A nanobody against a bacterial VapC toxin

How can a binder cover exposed hydrocarbon when charged groups, costly to strip of water, lie right beside it? That is the problem posed by a largely helical site on this bacterial VapC family toxin, from a type II toxin-antitoxin system.

The target sequence is: MNRVVLLDTGIIGLITNPKRAPESLACNCWLQTLIKAGIRVILPEIADYEVRRELLRANKIKGIKRLDELANSIEYLAITTDAMRKAALFWAQARQQGQII

The starting nanobody is: QLQLVESGGGLVQAGGSLRLSCTASGFTFRMGWFRQGPGKEREFVASIGWLSGRTYYADSVKGRFTISRDNAKNTLYLQMNSLKSEDTAVYYCATPELLVADYDDPDEYDYWGKGTRVTVSS

Co-folded model of the target and the binder:
């Protein structure tokens, strides 16, 4: 029974920040620990959209490249009826289990 | 600690094909191929993501080279078709330590193999 972590926009913002801030590096390490432990770390497409919209508005080209790399590096939950229903389940489970940074 | 071992290099005539392999001694995220030709700096060839398998190619090899990986065997491949003399180089397998890294920047790759030589004769 594998645990699931859905990334929110705050975490995604930290991971995609090209600056070498300690919080961003720590977040990257935390994610790697989860993945190596076999935890399903998922990037929901809606969170991708929300972060991407802000990065585009602020003209953060490096952040966009890093968001693309994140989307290629972990499981991605695309927008479909089934995916949105699964995302709702995952979000409810995460709240019950306290799996948020 | 993580070791990368390339193989499959050799001498081939122009227009020919070669398949390179790279075996990793442990878990890797993104993996990539770089090459260094005579008197040139190391350049990006191709990279592939761990889970999604999304690929990126340098413009000079697009349509001729195919990168792939077998995660069960911790092995990365580069199928090189329609080889040209300018493809002559030492080819290196590499992987970054961090999950999120620029796929085409050699400075973001932390682990490197010793390379395998490819020579394309006319």
């Amino acid at each position: 029974m594998n645990r699931v972590v859905l990334l929110d926009t705050g975490i995604i913002g930290l991971i995609t920040n090209p600056k070498r801030a300690p919080e961003s590096l720590a977040c990257n390490c935390w994610l790697q620990t989860l993945i190596k432990a076999g935890i399903r770390v998922i990037l929901p497409e809606i969170a991708d959209y929300e972060v991407r919209r802000e990065l585009l508005r602020a003209n953060k080209i490096k952040g966009i490249k890093r968001l693309d790399e994140l989307a290629n590096s972990i499981e991605y939950l695309a927008i479909t009826t089934d995916a949105m229903r699964k995302a709702a389940l995952f979000w409810a489970q995460a709240r019950q289990q306290g799996q948020i940074i | 600690q993580l070791q990368l071992v390339e193989s499959g290099g050799g001498l081939v005539q122009a227009g020919g094909s070669l398949r390179l392999s790279c075996t990793a001694s442990g878990f890797t995220f993104r993996m990539g191929w770089f090459r260094q030709g005579p008197g040139k700096e190391r350049e990006f060839v191709a990279s592939i993501g761990w889970l999604s398998g999304r690929t990126y190619y340098a413009d000079s090899v697009k349509g001729r080279f195919t990168i792939s990986r077998d995660n069960a065997k911790n092995t990365l491949y580069l199928q090189m078709n329609s080889l040209k003399s300018e493809d002559t180089a030492v080819y290196y397998c590499a992987t970054p330590e961090l999950l999120v890294a620029d796929y085409d920047d050699p400075d973001e790759y932390d682990y490197w193999g010793k390379g395998t030589r490819v020579t394309v004769s006319s």

The structures and binding effects described here, however plausible, are predictions rather than measurements. Each candidate carries substitutions in the binder and is compared with the baseline, the best design so far. Numbering runs sequentially along each chain, without an antibody scheme.

Q: Leu51→Ile/Leu99→Asp is predicted to bind better than the starting design. Agree or disagree?

A: Disagree; it fares worse. Leu51 rests against target Ile74 and Glu75, and Leu99 against target Leu31, Gln32, Ile35 and Ser73. No reliable pose emerges, but a carboxylate among those greasy side chains is a likely liability.

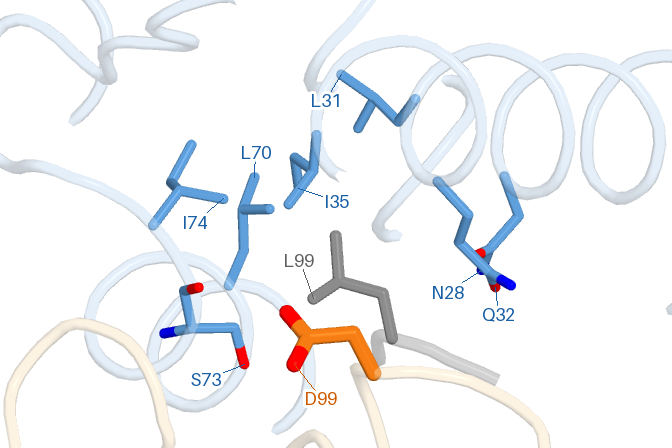
Leu99→Asp overlaid on the baseline pose near target Leu31, Gln32 and Ile35, with the old side chain gray, the new orange and target residues blue. These views use one predicted model apiece and draw its polar contacts as dashes; the discussion ignores those that don't recur across predictions.

Q: Is predicted binding worse or better with Phe29→Ser/Trp50→Gln/Asp102→Glu?

A: Worse. Both aromatic rings touch target Ile35 in the baseline, while Asp102 lies against target Lys65. The candidate cannot be placed with confidence; exchanging the rings for smaller polar groups may uncover hydrophobic surface.

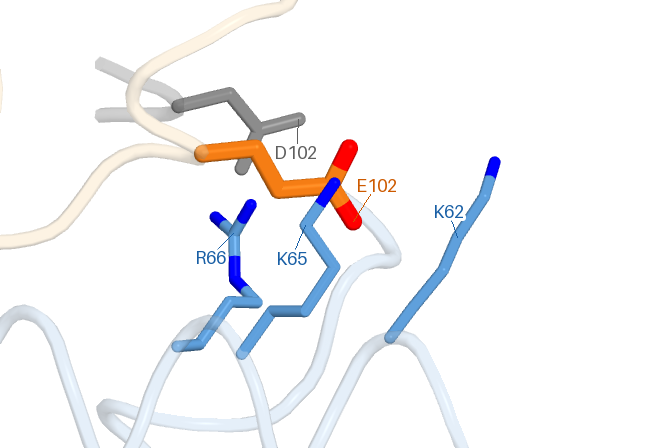
Asp102→Glu with target Lys62, Lys65 and Arg66.

Q: Is Leu99→Arg/Glu108→Arg modelled as a stronger binder than the baseline?

A: No, weaker. Glu108 forms a salt bridge with target Arg66, so reversing its charge probably brings repulsion, while position 99 gives up its hydrophobic leucine. With no dependable pose, either could be responsible.

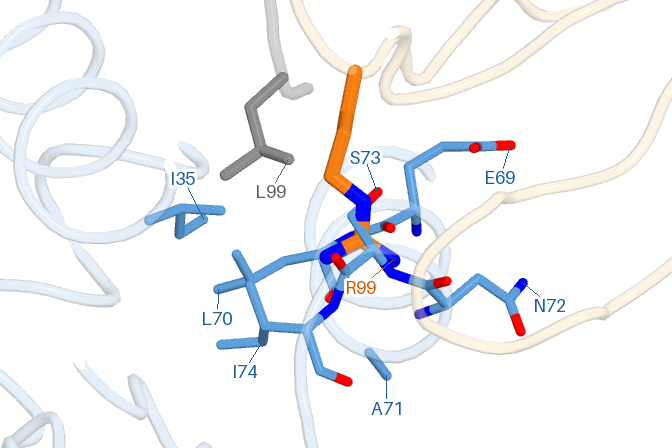
Leu99→Arg overlaid on the baseline pose near target Ile35, Leu70 and Ser73.

Q: Should Val100→Tyr/Glu108→Trp count as a predicted gain of binding?

A: No, a loss. Val100 fits against target Ile15, Arg66 and Leu70, where tyrosine may be too bulky, and tryptophan cannot keep the salt bridge to target Arg66. Where the new rings settle is uncertain.

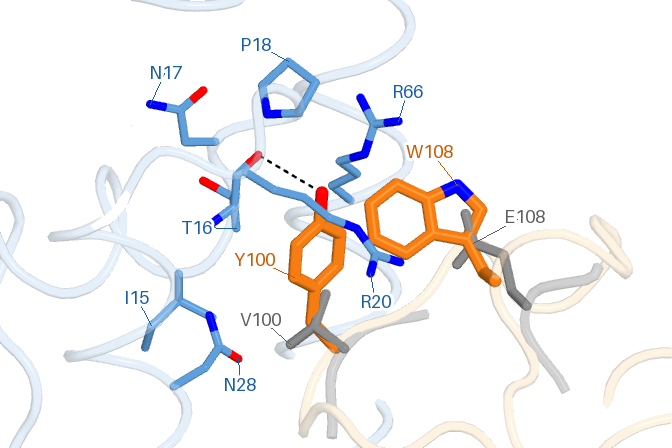
Val100→Tyr/Glu108→Trp with target Ile15, Arg20 and Arg66.

Q: Is computed binding diminished by Leu99→Asp/Asp104→Ser?

A: Yes, diminished. Aspartate again replaces a well-packed leucine, and serine removes the charge that pairs with target Lys65. Both are plausible costs, though no trustworthy pose confirms them.

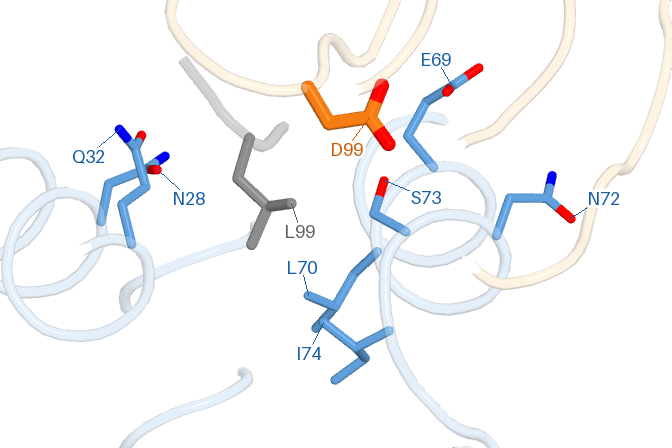
Leu99→Asp overlaid on the baseline pose near target Gln32, Leu70 and Ser73.

Q: Would ordering Gly49→Glu/Tyr103→Phe be expected to give me a better binder?

A: No, a worse one. Gly49 has no steady partner, and Tyr103 leans on target Lys65 with a ring that phenylalanine retains. These contacts do not explain the result, and the candidate's pose is unresolved.

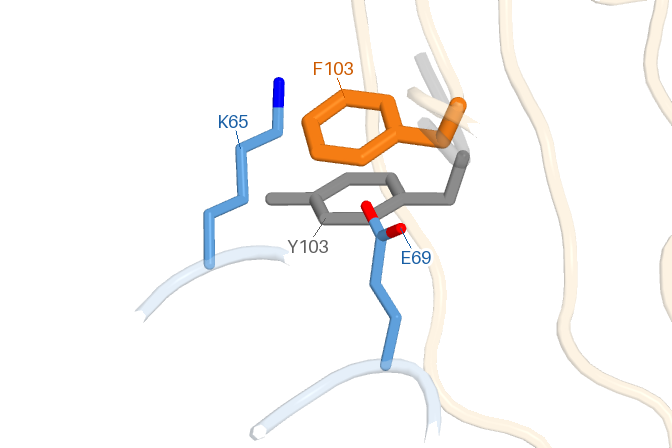
Tyr103→Phe with target Lys65 and Glu69.

Q: Phe29→Leu/Val100→Pro is predicted to bind better than the baseline. Agree or disagree?

A: Agree, and it becomes the baseline. Position 29 keeps target Ile35 and trades target Gln32 and Lys36 for Ile74, a natural partner for leucine. Position 100 moves from target Ile15, Arg66 and Leu70 to Glu69.

The pose shifts too. Binder Glu97 and Leu98 reach target Arg20, the former through a salt bridge, while binder Leu99 leaves target Leu31 and Gln32 and gains Ile15. The benefit may come from this rearrangement, and neither substitution can claim it alone.

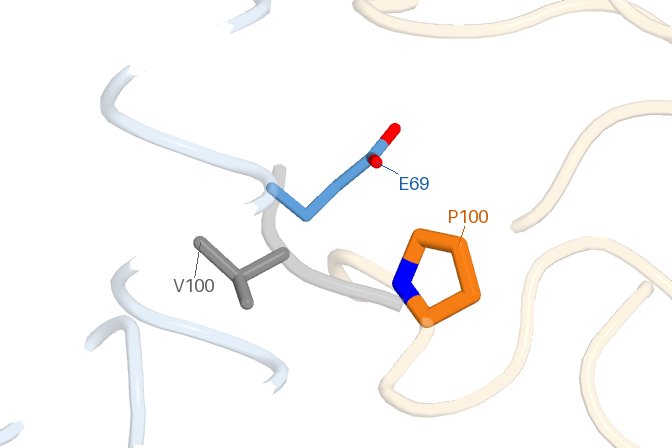
Val100→Pro beside target Glu69, with the old binder overlaid on the new pose.

Q: Is modelled binding worse or better with Phe27→Tyr/Leu51→Thr?

A: Worse. Phe27 contacts target Ile35, and Leu51 contacts target Ile74. Each substitution introduces a hydroxyl that an isoleucine side chain cannot satisfy, a possible reason why no clear pose is found.

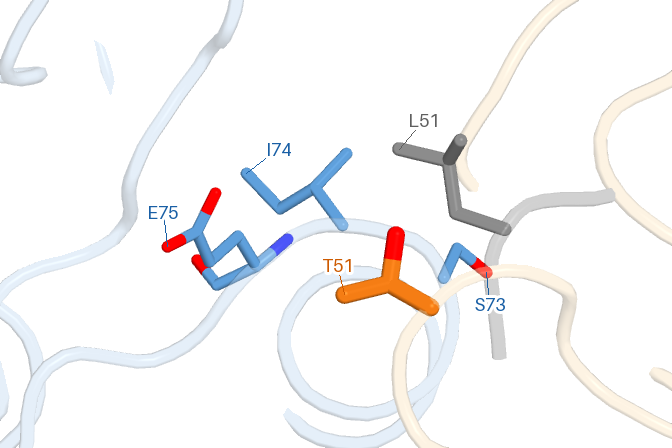
Leu51→Thr with target Ser73, Ile74 and Glu75.

Q: Is Trp50→Ile/Leu51→Val/Asp110→Tyr predicted to be a stronger binder?

A: No, weaker. Trp50 only grazes target Ile35, but Leu51 covers target Ile74 and Asp110 pairs with target Arg20. The new geometry is uncertain; shorter reach and a lost salt bridge could both matter.

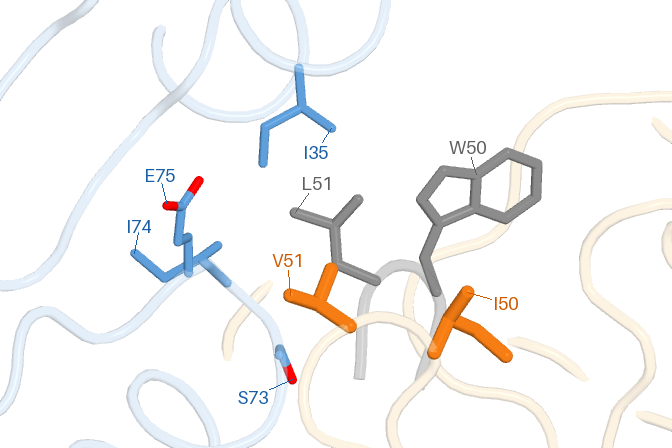
Trp50→Ile/Leu51→Val with target Ile35 and Ile74.

Q: Should Glu97→Ala/Pro100→Arg count as a computed gain of binding?

A: No, a large loss. Alanine cannot maintain Glu97's salt bridge to target Arg20. Arginine replaces a compact proline beside target Glu69, and its bulk and charge may suit the surrounding basic surface poorly. No convincing pose is available to check this.

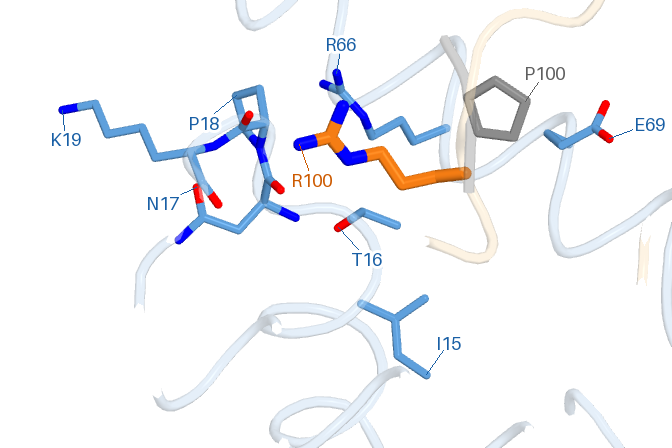
Pro100→Arg overlaid on the baseline pose near target Lys19, Arg66 and Glu69.

Q: Is predicted binding diminished by Glu97→Val/Leu98→Gly/Pro100→Val?

A: No; it is enhanced, and all three carry forward. Position 97 surrenders its salt bridge to target Arg20 but now packs against target Leu25, keeping its backbone hydrogen bond to target Gln32. Position 98 loses its packing with target Arg20, Leu25 and Asn28, merely brushing Lys19 and Asn28. Val100, like the proline, touches target Glu69, and binder Leu99 gains packing against target Arg66.

Glycine's flexibility may help the loop settle. The salt bridge from position 97 is evidently dispensable here, which casts suspicion on the arginine in the preceding candidate.

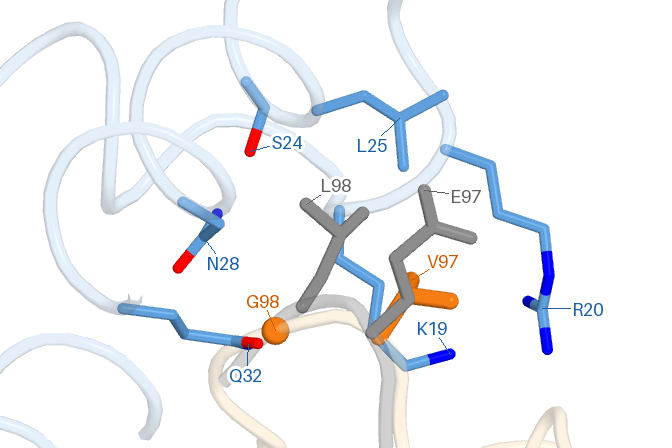
Glu97→Val/Leu98→Gly with target Arg20, Leu25, Asn28 and Gln32.

Q: Would ordering Leu29→Phe/Gly98→Lys be expected to improve on the binder I have now?

A: No, it would be a step down. Phe29 presses on target Gln32 and Ile35, where leucine only skims target Leu31 and Ile35. Lys98 meets target Leu25 and Asn28 and hydrogen-bonds to the backbone of target Asn17, but approaches the like charge of target Arg66. As the pose shifts, binder Leu99 loses its packing with target Ile15, Arg66 and Glu69. These costs seem to outweigh the added contacts.

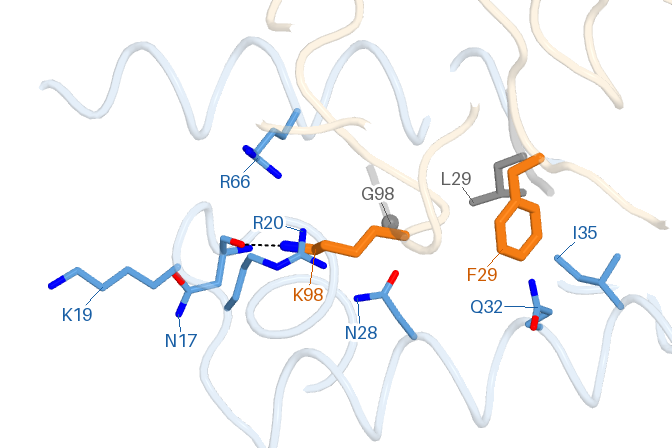
Leu29→Phe/Gly98→Lys with target Asn17, Gln32, Ile35 and Arg66.

Q: Arg30→Asn/Asp110→Tyr is modelled as a better binder than the baseline. Agree or disagree?

A: Disagree; it comes out worse. Arg30 forms a salt bridge with target Glu69, which asparagine scarcely reaches. Asp110 pairs with target Lys19 and Arg20, whereas tyrosine finds no steady partner. Binder Glu108 gains salt bridges to target Lys62 and Arg66, apparently too little compensation.

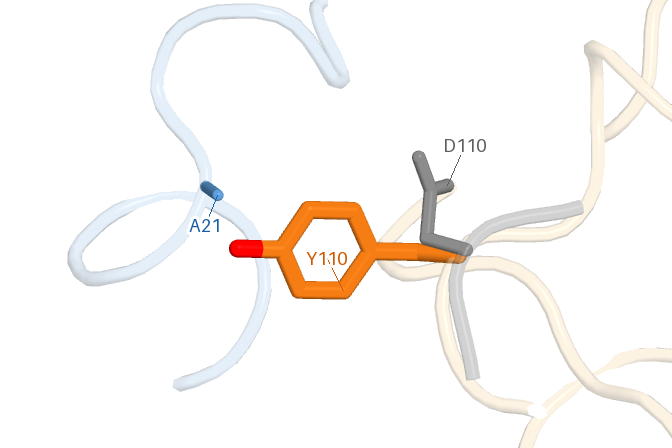
Asp110→Tyr near target Ala21, with the old binder overlaid on the new pose.

Q: Is computed binding worse or better with Gly26→Val/Gly49→Leu?

A: Better, and this becomes the baseline. Neither glycine has a steady target contact, nor does Val26, but Leu49 now lies against target Asn72. That added packing may outweigh losses elsewhere, including binder Val97's backbone hydrogen bond to target Gln32, although an indirect contribution from Val26 cannot be excluded.

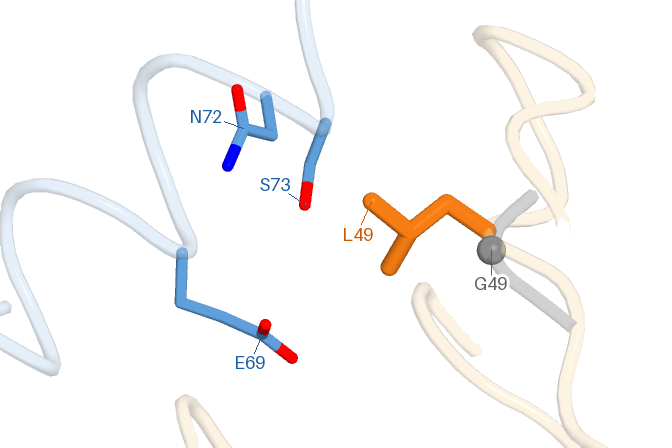
Gly49→Leu with target Glu69, Asn72 and Ser73.

Q: Is Phe27→Tyr/Leu99→Lys predicted to bind more strongly than the baseline?

A: No, far more weakly. Phe27 only brushes target Gln32, but Leu99 nestles among target Ile15, Arg66, Glu69 and Leu70. Burying a charge there is the likelier culprit, though the candidate yields no reliable pose.

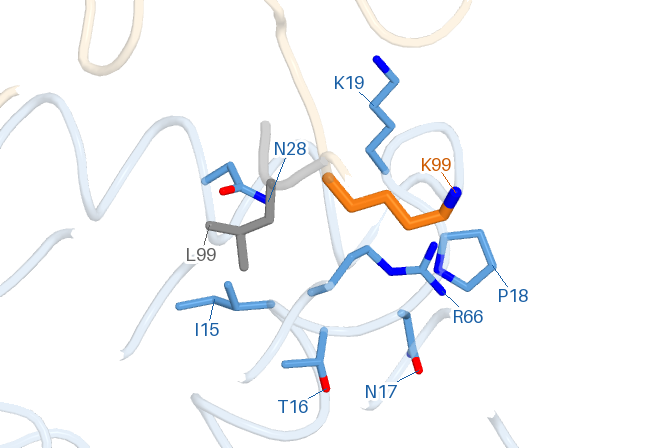
Leu99→Lys overlaid on the baseline pose near target Ile15 and Arg66.

Q: Should Arg30→Met/Ser52→Asp/Asp102→Leu count as a predicted gain of binding?

A: No, it loses heavily. Arg30 pairs with target Glu69 and Asp102 with target Lys65, salt bridges that neutral replacements cannot make. Ser52 hydrogen-bonds to the backbone of target Asn72, a role aspartate may fill poorly. The new pose is undetermined, so these reasons remain inferences.

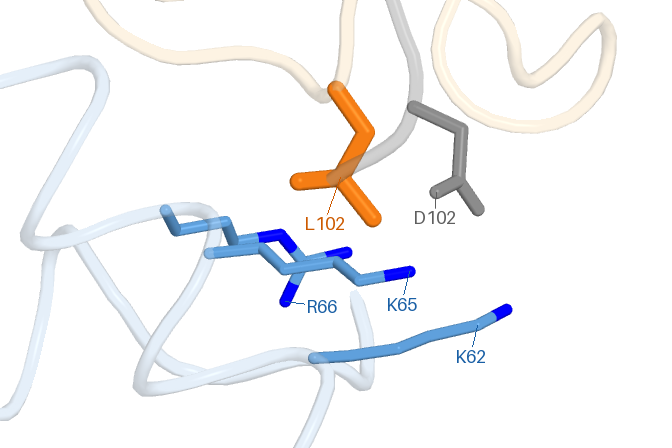
Asp102→Leu with target Lys62, Lys65 and Arg66.

The best design in this series is the starting nanobody with Gly26→Val/Phe29→Leu/Gly49→Leu/Glu97→Val/Leu98→Gly, position 100 having returned to valine. It is predicted to bind far better than the start, and its interface is modelled with moderate confidence.

Its sequence is: QLQLVESGGGLVQAGGSLRLSCTASVFTLRMGWFRQGPGKEREFVASILWLSGRTYYADSVKGRFTISRDNAKNTLYLQMNSLKSEDTAVYYCATPVGLVADYDDPDEYDYWGKGTRVTVSS

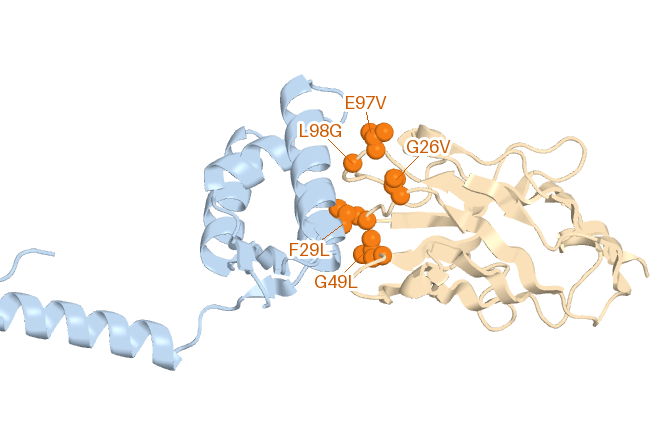
The final complex, with the target pale blue, the binder pale orange and side chains that differ from the start as orange spheres.

What, then, does this target want? The predictions favor aliphatic side chains for packing: Leu99 against target Ile15, Arg66, Glu69 and Leu70, supported by Val97 on target Leu25, Val100 on target Glu69, Leu51 on target Ile35 and Leu49 on target Asn72. Around these they favor complementary charges, with Arg30 facing target Glu69, Asp102 facing target Lys65, and Asp110 facing target Lys19 and Arg20. Binder Ser52 and Arg54 add hydrogen bonds to the backbone of target Asn72.

They disfavor either charge at binder position 99, lysine at 98, bulky residues at 100 and removal of those salt bridges. Because every candidate combines substitutions, each preference is inferred from the pattern rather than established for a single residue.